The binder covers a long, greasy surface on the target, which is the DUF4369 domain-containing protein from Kaistella. Most of that surface is helical. Near one end sit the phenylalanines F25, F28, F29 and F32, followed by the leucines L36, L39, L40 and L43, then F44, F46 and A47. Beside the helices lies a more polar edge built from strands and loops, where R61, Y63, E65, K126, N145 and Y146 are exposed.

Target sequence: MVLRIKDTKQNNFVISNLESLENLFQGFFVTFKKKLMRLLSTLFIFAVILGCQSETRENPRAYVEGKITETKLEFAKIKVLIKSDNAIVAETIPNGSGDFTLSGPLLSDSFSLVFNAKIKSFKASKSGSSISTDSLQILIPAGTNYITFNEIKLK

The starting binder is a small protein of three helices. Helix 1 and helix 3 lay largely along the greasy helices of the target, while the end of helix 2 and the loop after it faced the polar edge.

Starting binder sequence: SNAEFMEKLTERAERALERLRQEPEKAEETIKELREEFKELGVDPHPDVIRFIDKEFDGFLEDLRKLQ

Everything below is computed, structures and outcomes alike: a prediction model judged each variant, no assay was run, and whether any of these designs really binds is unknown. Each variant was compared with the template, meaning the best design up to that point.

## E40Q

Adding E40Q to the binder should make binding no different, so the template was unchanged. In the template, E40, near the end of helix 2, formed a salt bridge with the target's K126 and rested against Y146. Q40 has no charge, and the salt bridge went. Its side chain instead hydrogen-bonded to the backbone of R61 and touched Y63. Nearby, the binder's K39 lost its contacts with E65 and Y146, while the backbone of G42 gained a hydrogen bond to R57. The new polar contacts probably offset the lost ones.

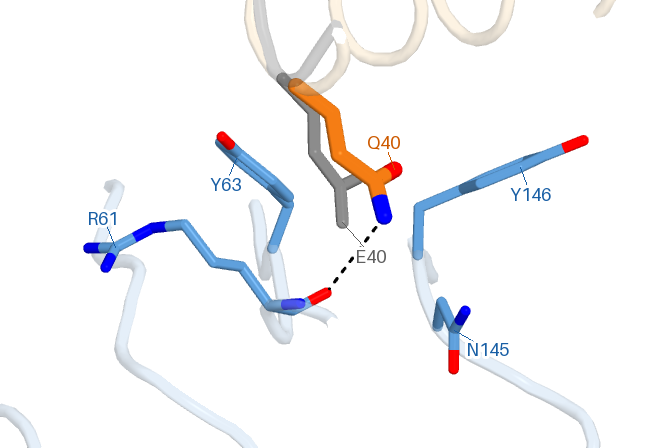
Close-up of E40Q, with the old side chain in gray, the new one in orange and the target's R61, Y63, N145 and Y146 in blue. The close-ups each come from a single predicted structure, whose polar contacts are dashed; the discussion ignores those that don't recur across predictions.

## F57K

I'd call F57K a clear loser for binding the target, with a large predicted drop, and it was not kept. F57 sits in helix 3, where its aromatic ring lay against the target's L39. The model could not place the lysine variant reliably, so there are no new contacts to read. A likely reason is that lysine brings a positive charge to a spot where the target offers a greasy leucine.

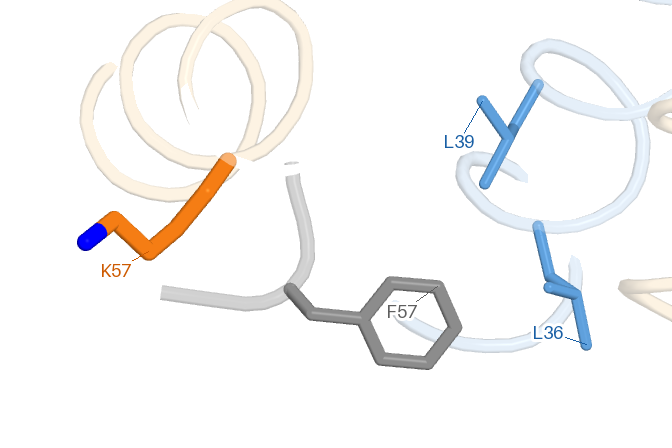
Close-up of F57K, with the variant laid onto the earlier pose beside the target's L36 and L39.

## L17H + I53V + F60M + L64G

With L17H + I53V + F60M + L64G, the binder appeared to bind the target far less tightly in the prediction, and the template stood. All four positions had faced greasy target side chains. L17, in helix 1, touched F29, F32, K33 and L36. In helix 3, I53 met L43, F60 lay across F32, K35, L36 and L39, and L64 met F28. The variant had no trustworthy pose. The set as a whole removed greasy bulk and added a polar histidine, which plausibly hurt, but the mutations came together and none can be blamed alone.

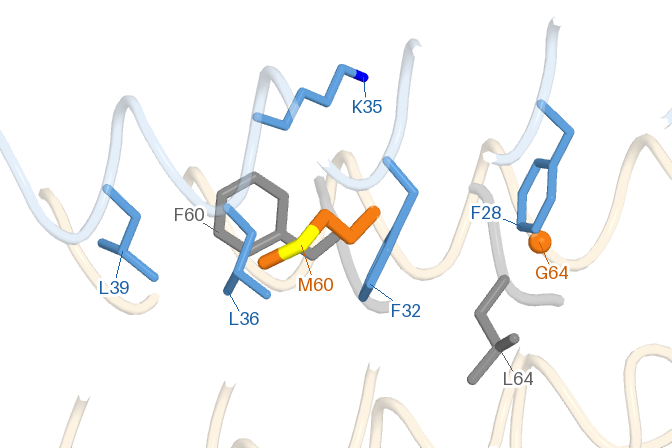
Close-up of F60M and L64G near the target's F28, F32, K35, L36 and L39.

## P24A

Put simply, P24A made this binder stick to the target much less tightly, as modelled, and it was dropped. P24 lies in the loop between helices 1 and 2, where it touched the target's F25. With alanine there, the model no longer settled on a dependable placement. Alanine is smaller and lacks proline's rigid ring, so both the contact and the shape of the loop may have suffered.

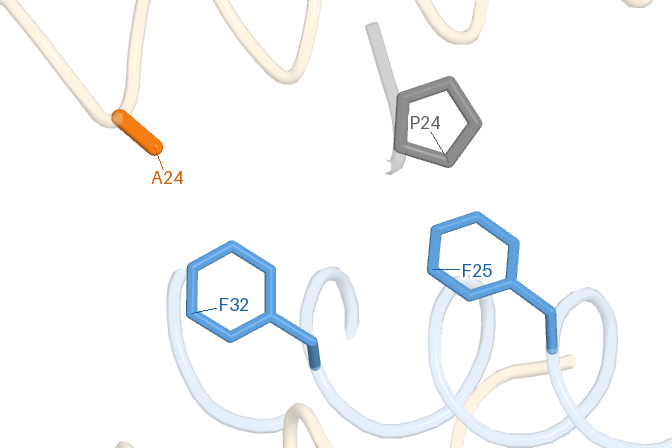
Close-up of P24A, with the variant laid onto the earlier pose near the target's F25 and F32.

## L20M + E36R + D44E + I50F

With L20M + E36R + D44E + I50F in place, the target was predicted to be engaged far worse than by the template, which stayed as it was. L20, in helix 1, had touched F25, F29 and F32. E36, in helix 2, sat at the margin of S125, Y146 and T148, and D44, in the loop before helix 3, was just within reach of R57 and R61. I50, in helix 3, lay against Y63 and Y146. No reliable pose emerged. E36R reversed a charge and I50F added a bulky ring, but this variant cannot show which change did the damage.

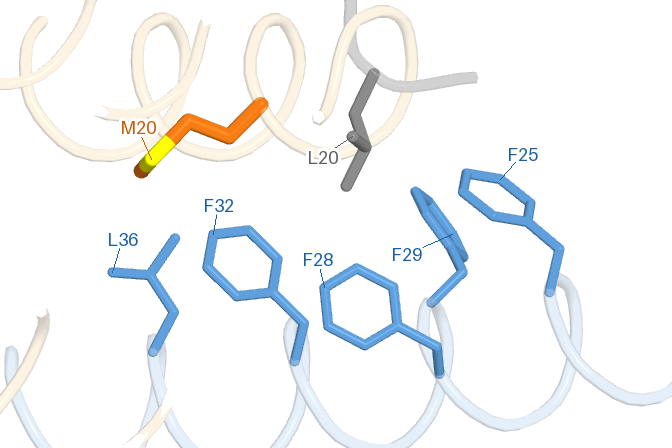
Close-up of L20M, with the variant laid onto the earlier pose near the target's F25, F28, F29, F32 and L36.

## I50L

Against the target, the I50L variant was predicted to perform on par with the template, so isoleucine stayed. I50, in helix 3, had touched both Y63 and Y146 on the target's polar edge. L50 kept Y146 but lost Y63. The two side chains are equally greasy and similar in size, which may be why so little changed.

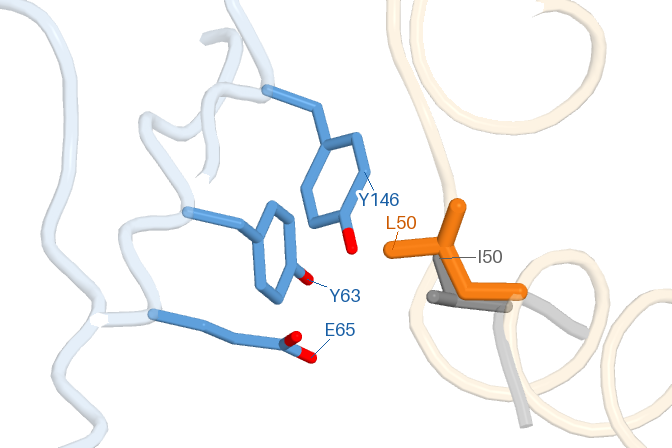
Close-up of I50L near the target's Y63, E65 and Y146.

## I50M

Adding I50M to the binder should make binding tighter, and this mutation was carried forward. M50 rested against Y63 and Y146, the same two target tyrosines that I50 had touched, so the list of contacts does not explain the gain. Methionine is longer and more flexible than isoleucine, and it may simply fit better between the two rings.

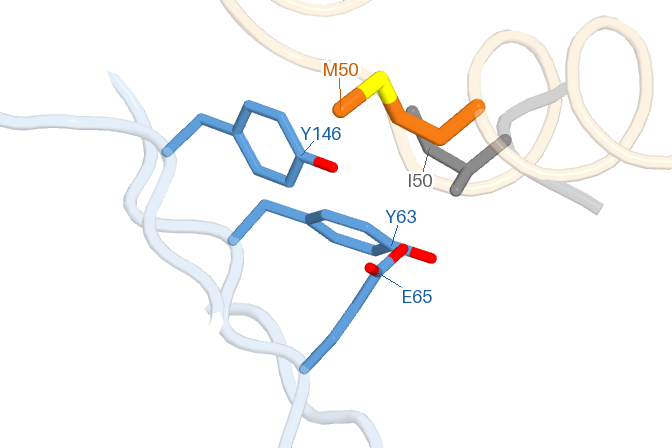
Close-up of I50M near the target's Y63, E65 and Y146.

## P45F

I'd call P45F, made on the template now carrying I50M, a loser for binding the target by a wide predicted margin. It was not kept. P45, in the loop before helix 3, had touched the target's Y63 and N145. The phenylalanine variant could not be positioned with any certainty. Phenylalanine is larger than proline and lacks its rigid ring, so the loop may not have accommodated the swap.

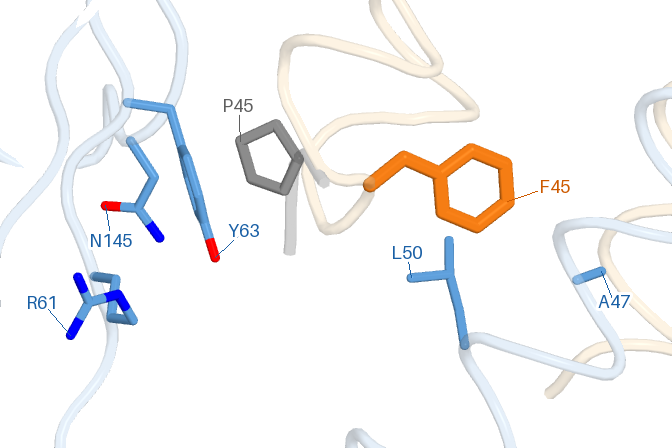
Close-up of P45F near the target's A47, L50, R61, Y63 and N145.

## D44N

With D44N, the binder appeared to bind the target far less tightly, again only as predicted, and aspartate was retained. D44 is next to P45 in the same loop, and its contact with P60 and R61 was only marginal. The mutation removes a negative charge close to the positive R61, which may have mattered. The model gave no dependable pose, however, so the contacts do not settle why the loss was so large.

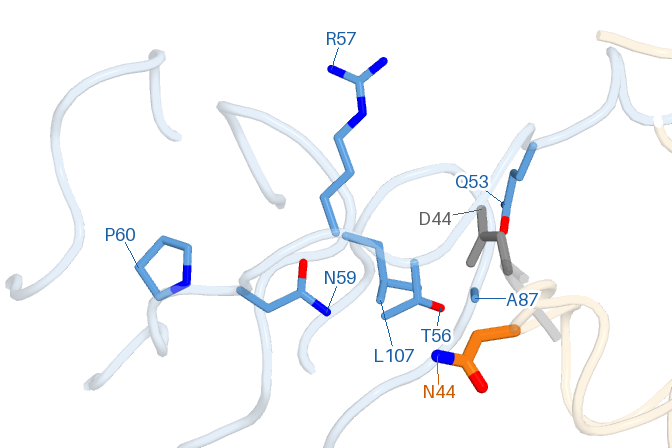
Close-up of D44N, with target residues including Q53, R57, N59 and P60 drawn.

## L20M

Put simply, L20M made this binder stick to the target just as before, by the model's estimate, and it was not adopted. M20, in helix 1, met the same target phenylalanines as L20 had: F25, F29 and F32. The only listed loss was a contact between the binder's I31 and F28. Both side chains are greasy and of similar bulk, so a surface of phenylalanines could plausibly accept either.

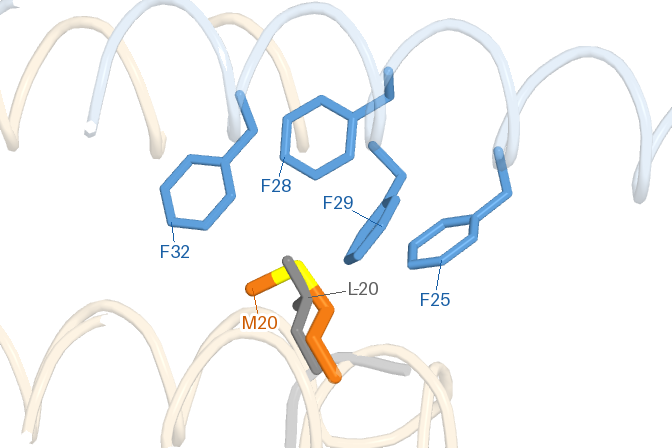
Close-up of L20M near the target's F25, F28, F29 and F32.

## L17M + V49F + D54N + D63M

With L17M + V49F + D54N + D63M in place, the target was predicted to be engaged worse than by the template, which was kept. The whole binder shifted. M17 left F29, F32, K33 and L36 for E22 and F25, and F49 met L36 where V49 had met F46. N54 hydrogen-bonded to E65, a residue that D54 had faced with like charge. M63 touched L24, giving up D63's contact with F28 and its salt bridge with K35. N2 and F5 also lost A47. Losing the K35 salt bridge may have contributed, but the mutations cannot be separated.

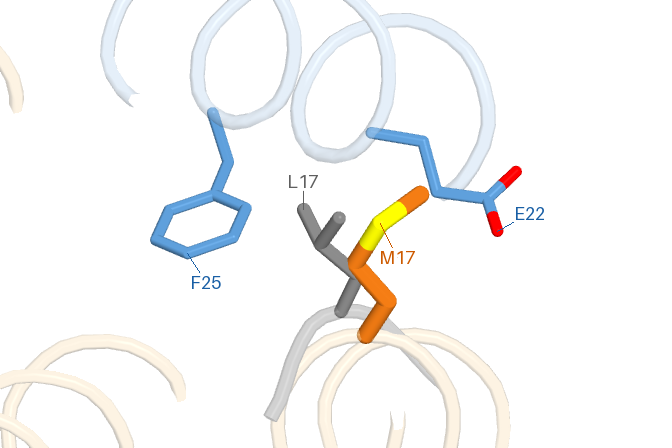
Close-up of L17M, with the old binder laid onto the new pose near the target's E22 and F25.

## L20M + E25Q + D44N + P45F

Against the target, the L20M + E25Q + D44N + P45F variant was predicted to perform better than the template, and all four mutations were carried forward. M20 kept its phenylalanine contacts, and residue 25, in the first loop, had no steady contact before or after. N44 now touched P60, and its side chain hydrogen-bonded to the backbone of R61. F45 left Y63 and N145 for the greasy L50, while the binder's V43 gained N145 and Y146. D44N and P45F had each been predicted to do badly alone, so the neighboring changes may compensate for each other. No variant here tests that pair by itself.

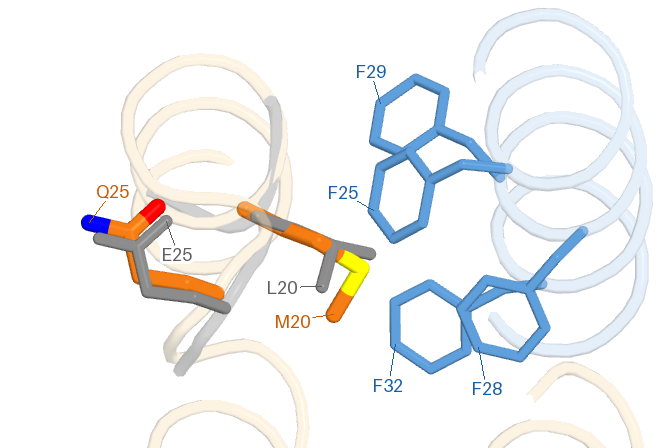
Close-up of L20M and E25Q near the target's F25, F28, F29 and F32.

## L9V

Adding L9V to the binder should make binding tighter, so valine joined the template. L9, in helix 1, had touched the target's L43, whereas V9 touched L40. Its neighbors rearranged as well: F5 moved from A47 to L43, A13 gained L40 and M6 lost it. Valine is smaller than leucine, and the slimmer side chain may have let the helix settle differently against the leucines, although the contacts gained and lost look fairly even.

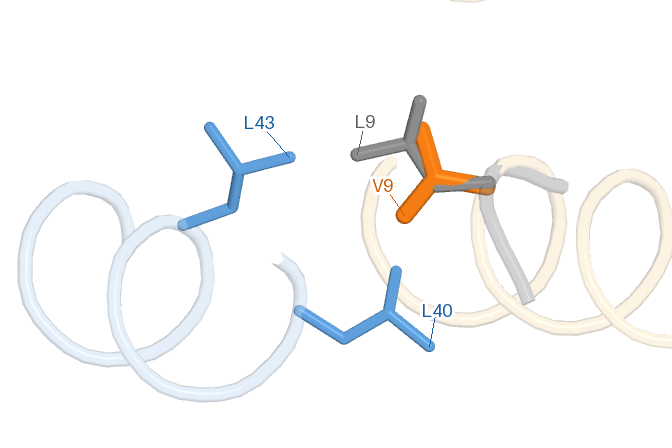
Close-up of L9V near the target's L40 and L43.

## F38H

I'd call F38H a loser for binding the target, with a large predicted drop, and phenylalanine was kept. F38, in helix 2, had lain across L36, L39, L40 and L43. H38 only grazed L40 and L43. Elsewhere, A13 lost L40, E36 lost its contact with Y146 and K39 lost its hydrogen bond to Y146, while V43 gained Y63. Histidine is smaller and more polar than phenylalanine, a poor match for a cluster of leucines.

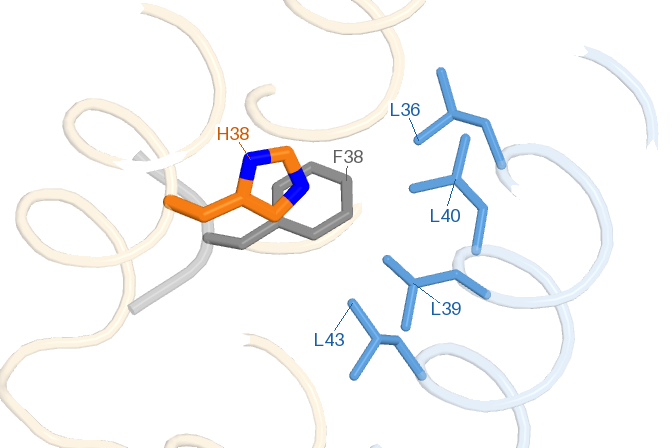
Close-up of F38H near the target's L36, L39, L40 and L43.

## G42A

With G42A, the binder appeared to bind the target more tightly, according to the prediction, and alanine was carried forward. Residue 42 is at the end of helix 2 and had no steady contact with the target as either glycine or alanine. The contacts therefore do not explain the gain. Alanine is less flexible than glycine, so it may have steadied the end of the helix.

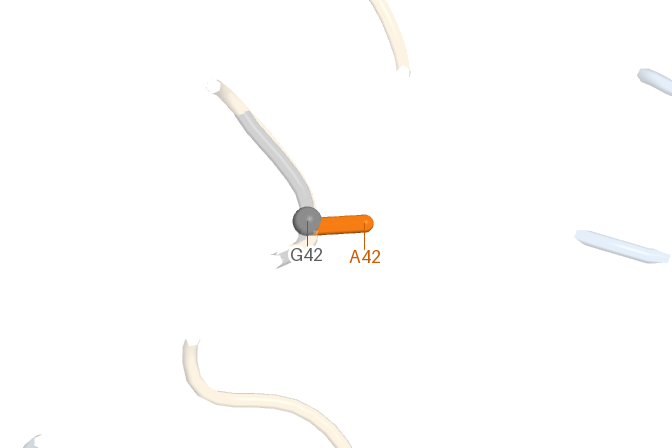
Close-up of G42A, where no target residue is close enough to be drawn.

## N2A

Put simply, N2A made this binder stick to the target just as before, in the model's view, so asparagine stayed. N2, near the start of helix 1, touched A47 and used its side chain to hydrogen-bond to that residue's backbone. A2 kept the touch and lost the hydrogen bond. M6 gained L40 while A13 lost it. That single hydrogen bond, at the edge of the interface, probably contributed little.

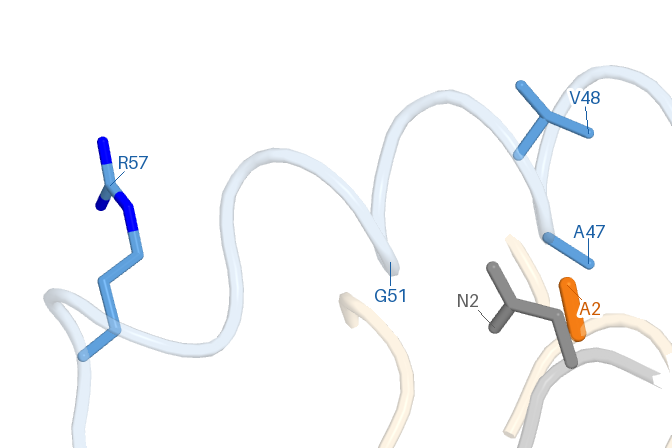
Close-up of N2A near the target's A47, V48, G51 and R57.

## P24V

With P24V in place, the target was predicted to be engaged far worse than by the template, and proline was kept. P24 still touched F25 from the first loop. Valine is greasy and closer to proline in size than alanine is, yet this variant also lacked a dependable pose. What valine and alanine both lack is proline's rigid ring, so the loop may depend on that stiffness.

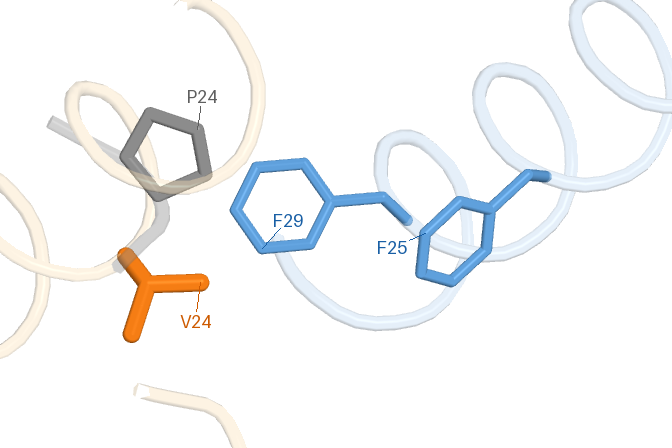
Close-up of P24V near the target's F25 and F29.

## V43A

Against the target, the V43A variant was predicted to perform worse than the template, and valine was retained. V43, in the loop after helix 2, had touched N145 and Y146. The smaller A43 reached only Y146, and the binder's E36 lost its contact with that tyrosine. N44 gained a hydrogen bond to N145, which evidently did not make up the difference. The lost bulk is the likeliest cause.

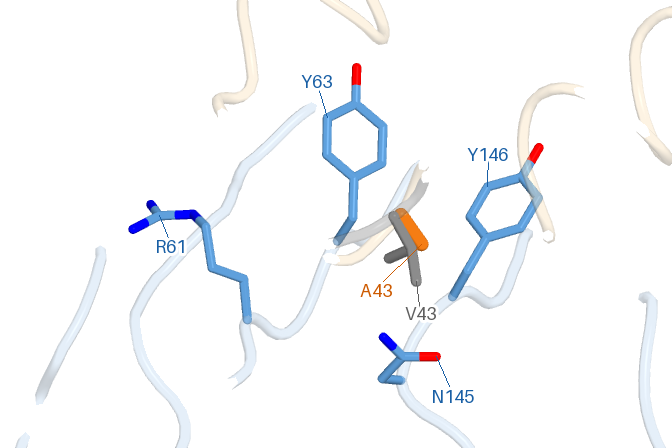
Close-up of V43A near the target's R61, Y63, N145 and Y146.

## The final design

The best design overall was the template that emerged from G42A. It carries L9V, L20M, E25Q, G42A, D44N, P45F and I50M, and it was predicted to bind far better than the starting binder.

Final binder sequence: SNAEFMEKVTERAERALERMRQEPQKAEETIKELREEFKELAVNFHPDVMRFIDKEFDGFLEDLRKLQ

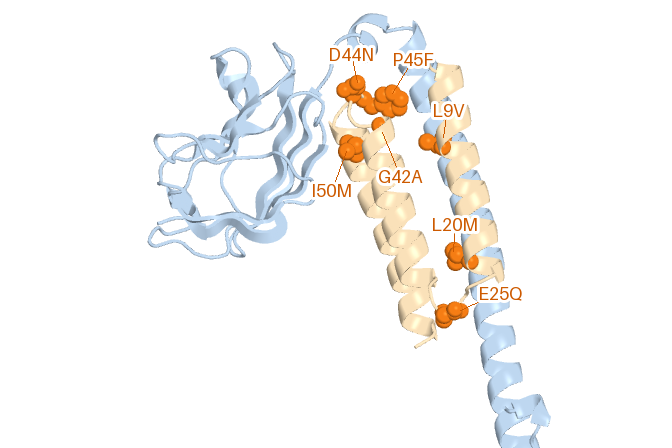
The whole final complex, with the target in pale blue, the binder in pale orange and the side chains that differ from the start as orange spheres.

## What this target wants from a binder

The predictions favor a broad greasy face laid along the target's helices. F38 and F57 carry much of it: each needs a large aromatic side chain against the leucines, and histidine at 38 or lysine at 57 was predicted to be very costly. L17, F60 and L64 also sit on this surface and are best kept greasy, though they were changed only in groups. Position 20 accepted leucine or methionine against the phenylalanines, and position 9 favored the slimmer valine.

At the polar edge, position 50 favored methionine between Y63 and Y146, with leucine no better than isoleucine. Position 43 needs at least valine's bulk. E40 can pair with K126, but glutamine did as well, and the hydrogen bond from N2 looked dispensable. D63's salt bridge with K35 seems worth keeping, though its loss was never tested alone.

The loops call for the most care. P24 should stay proline, since neither alanine nor valine could replace it. Asparagine at 44 and phenylalanine at 45 were favored only as part of a larger set, and each looked harmful alone, so they are best moved together. Finally, G42A is a reminder that a residue away from the target can still matter, perhaps by steadying the binder itself.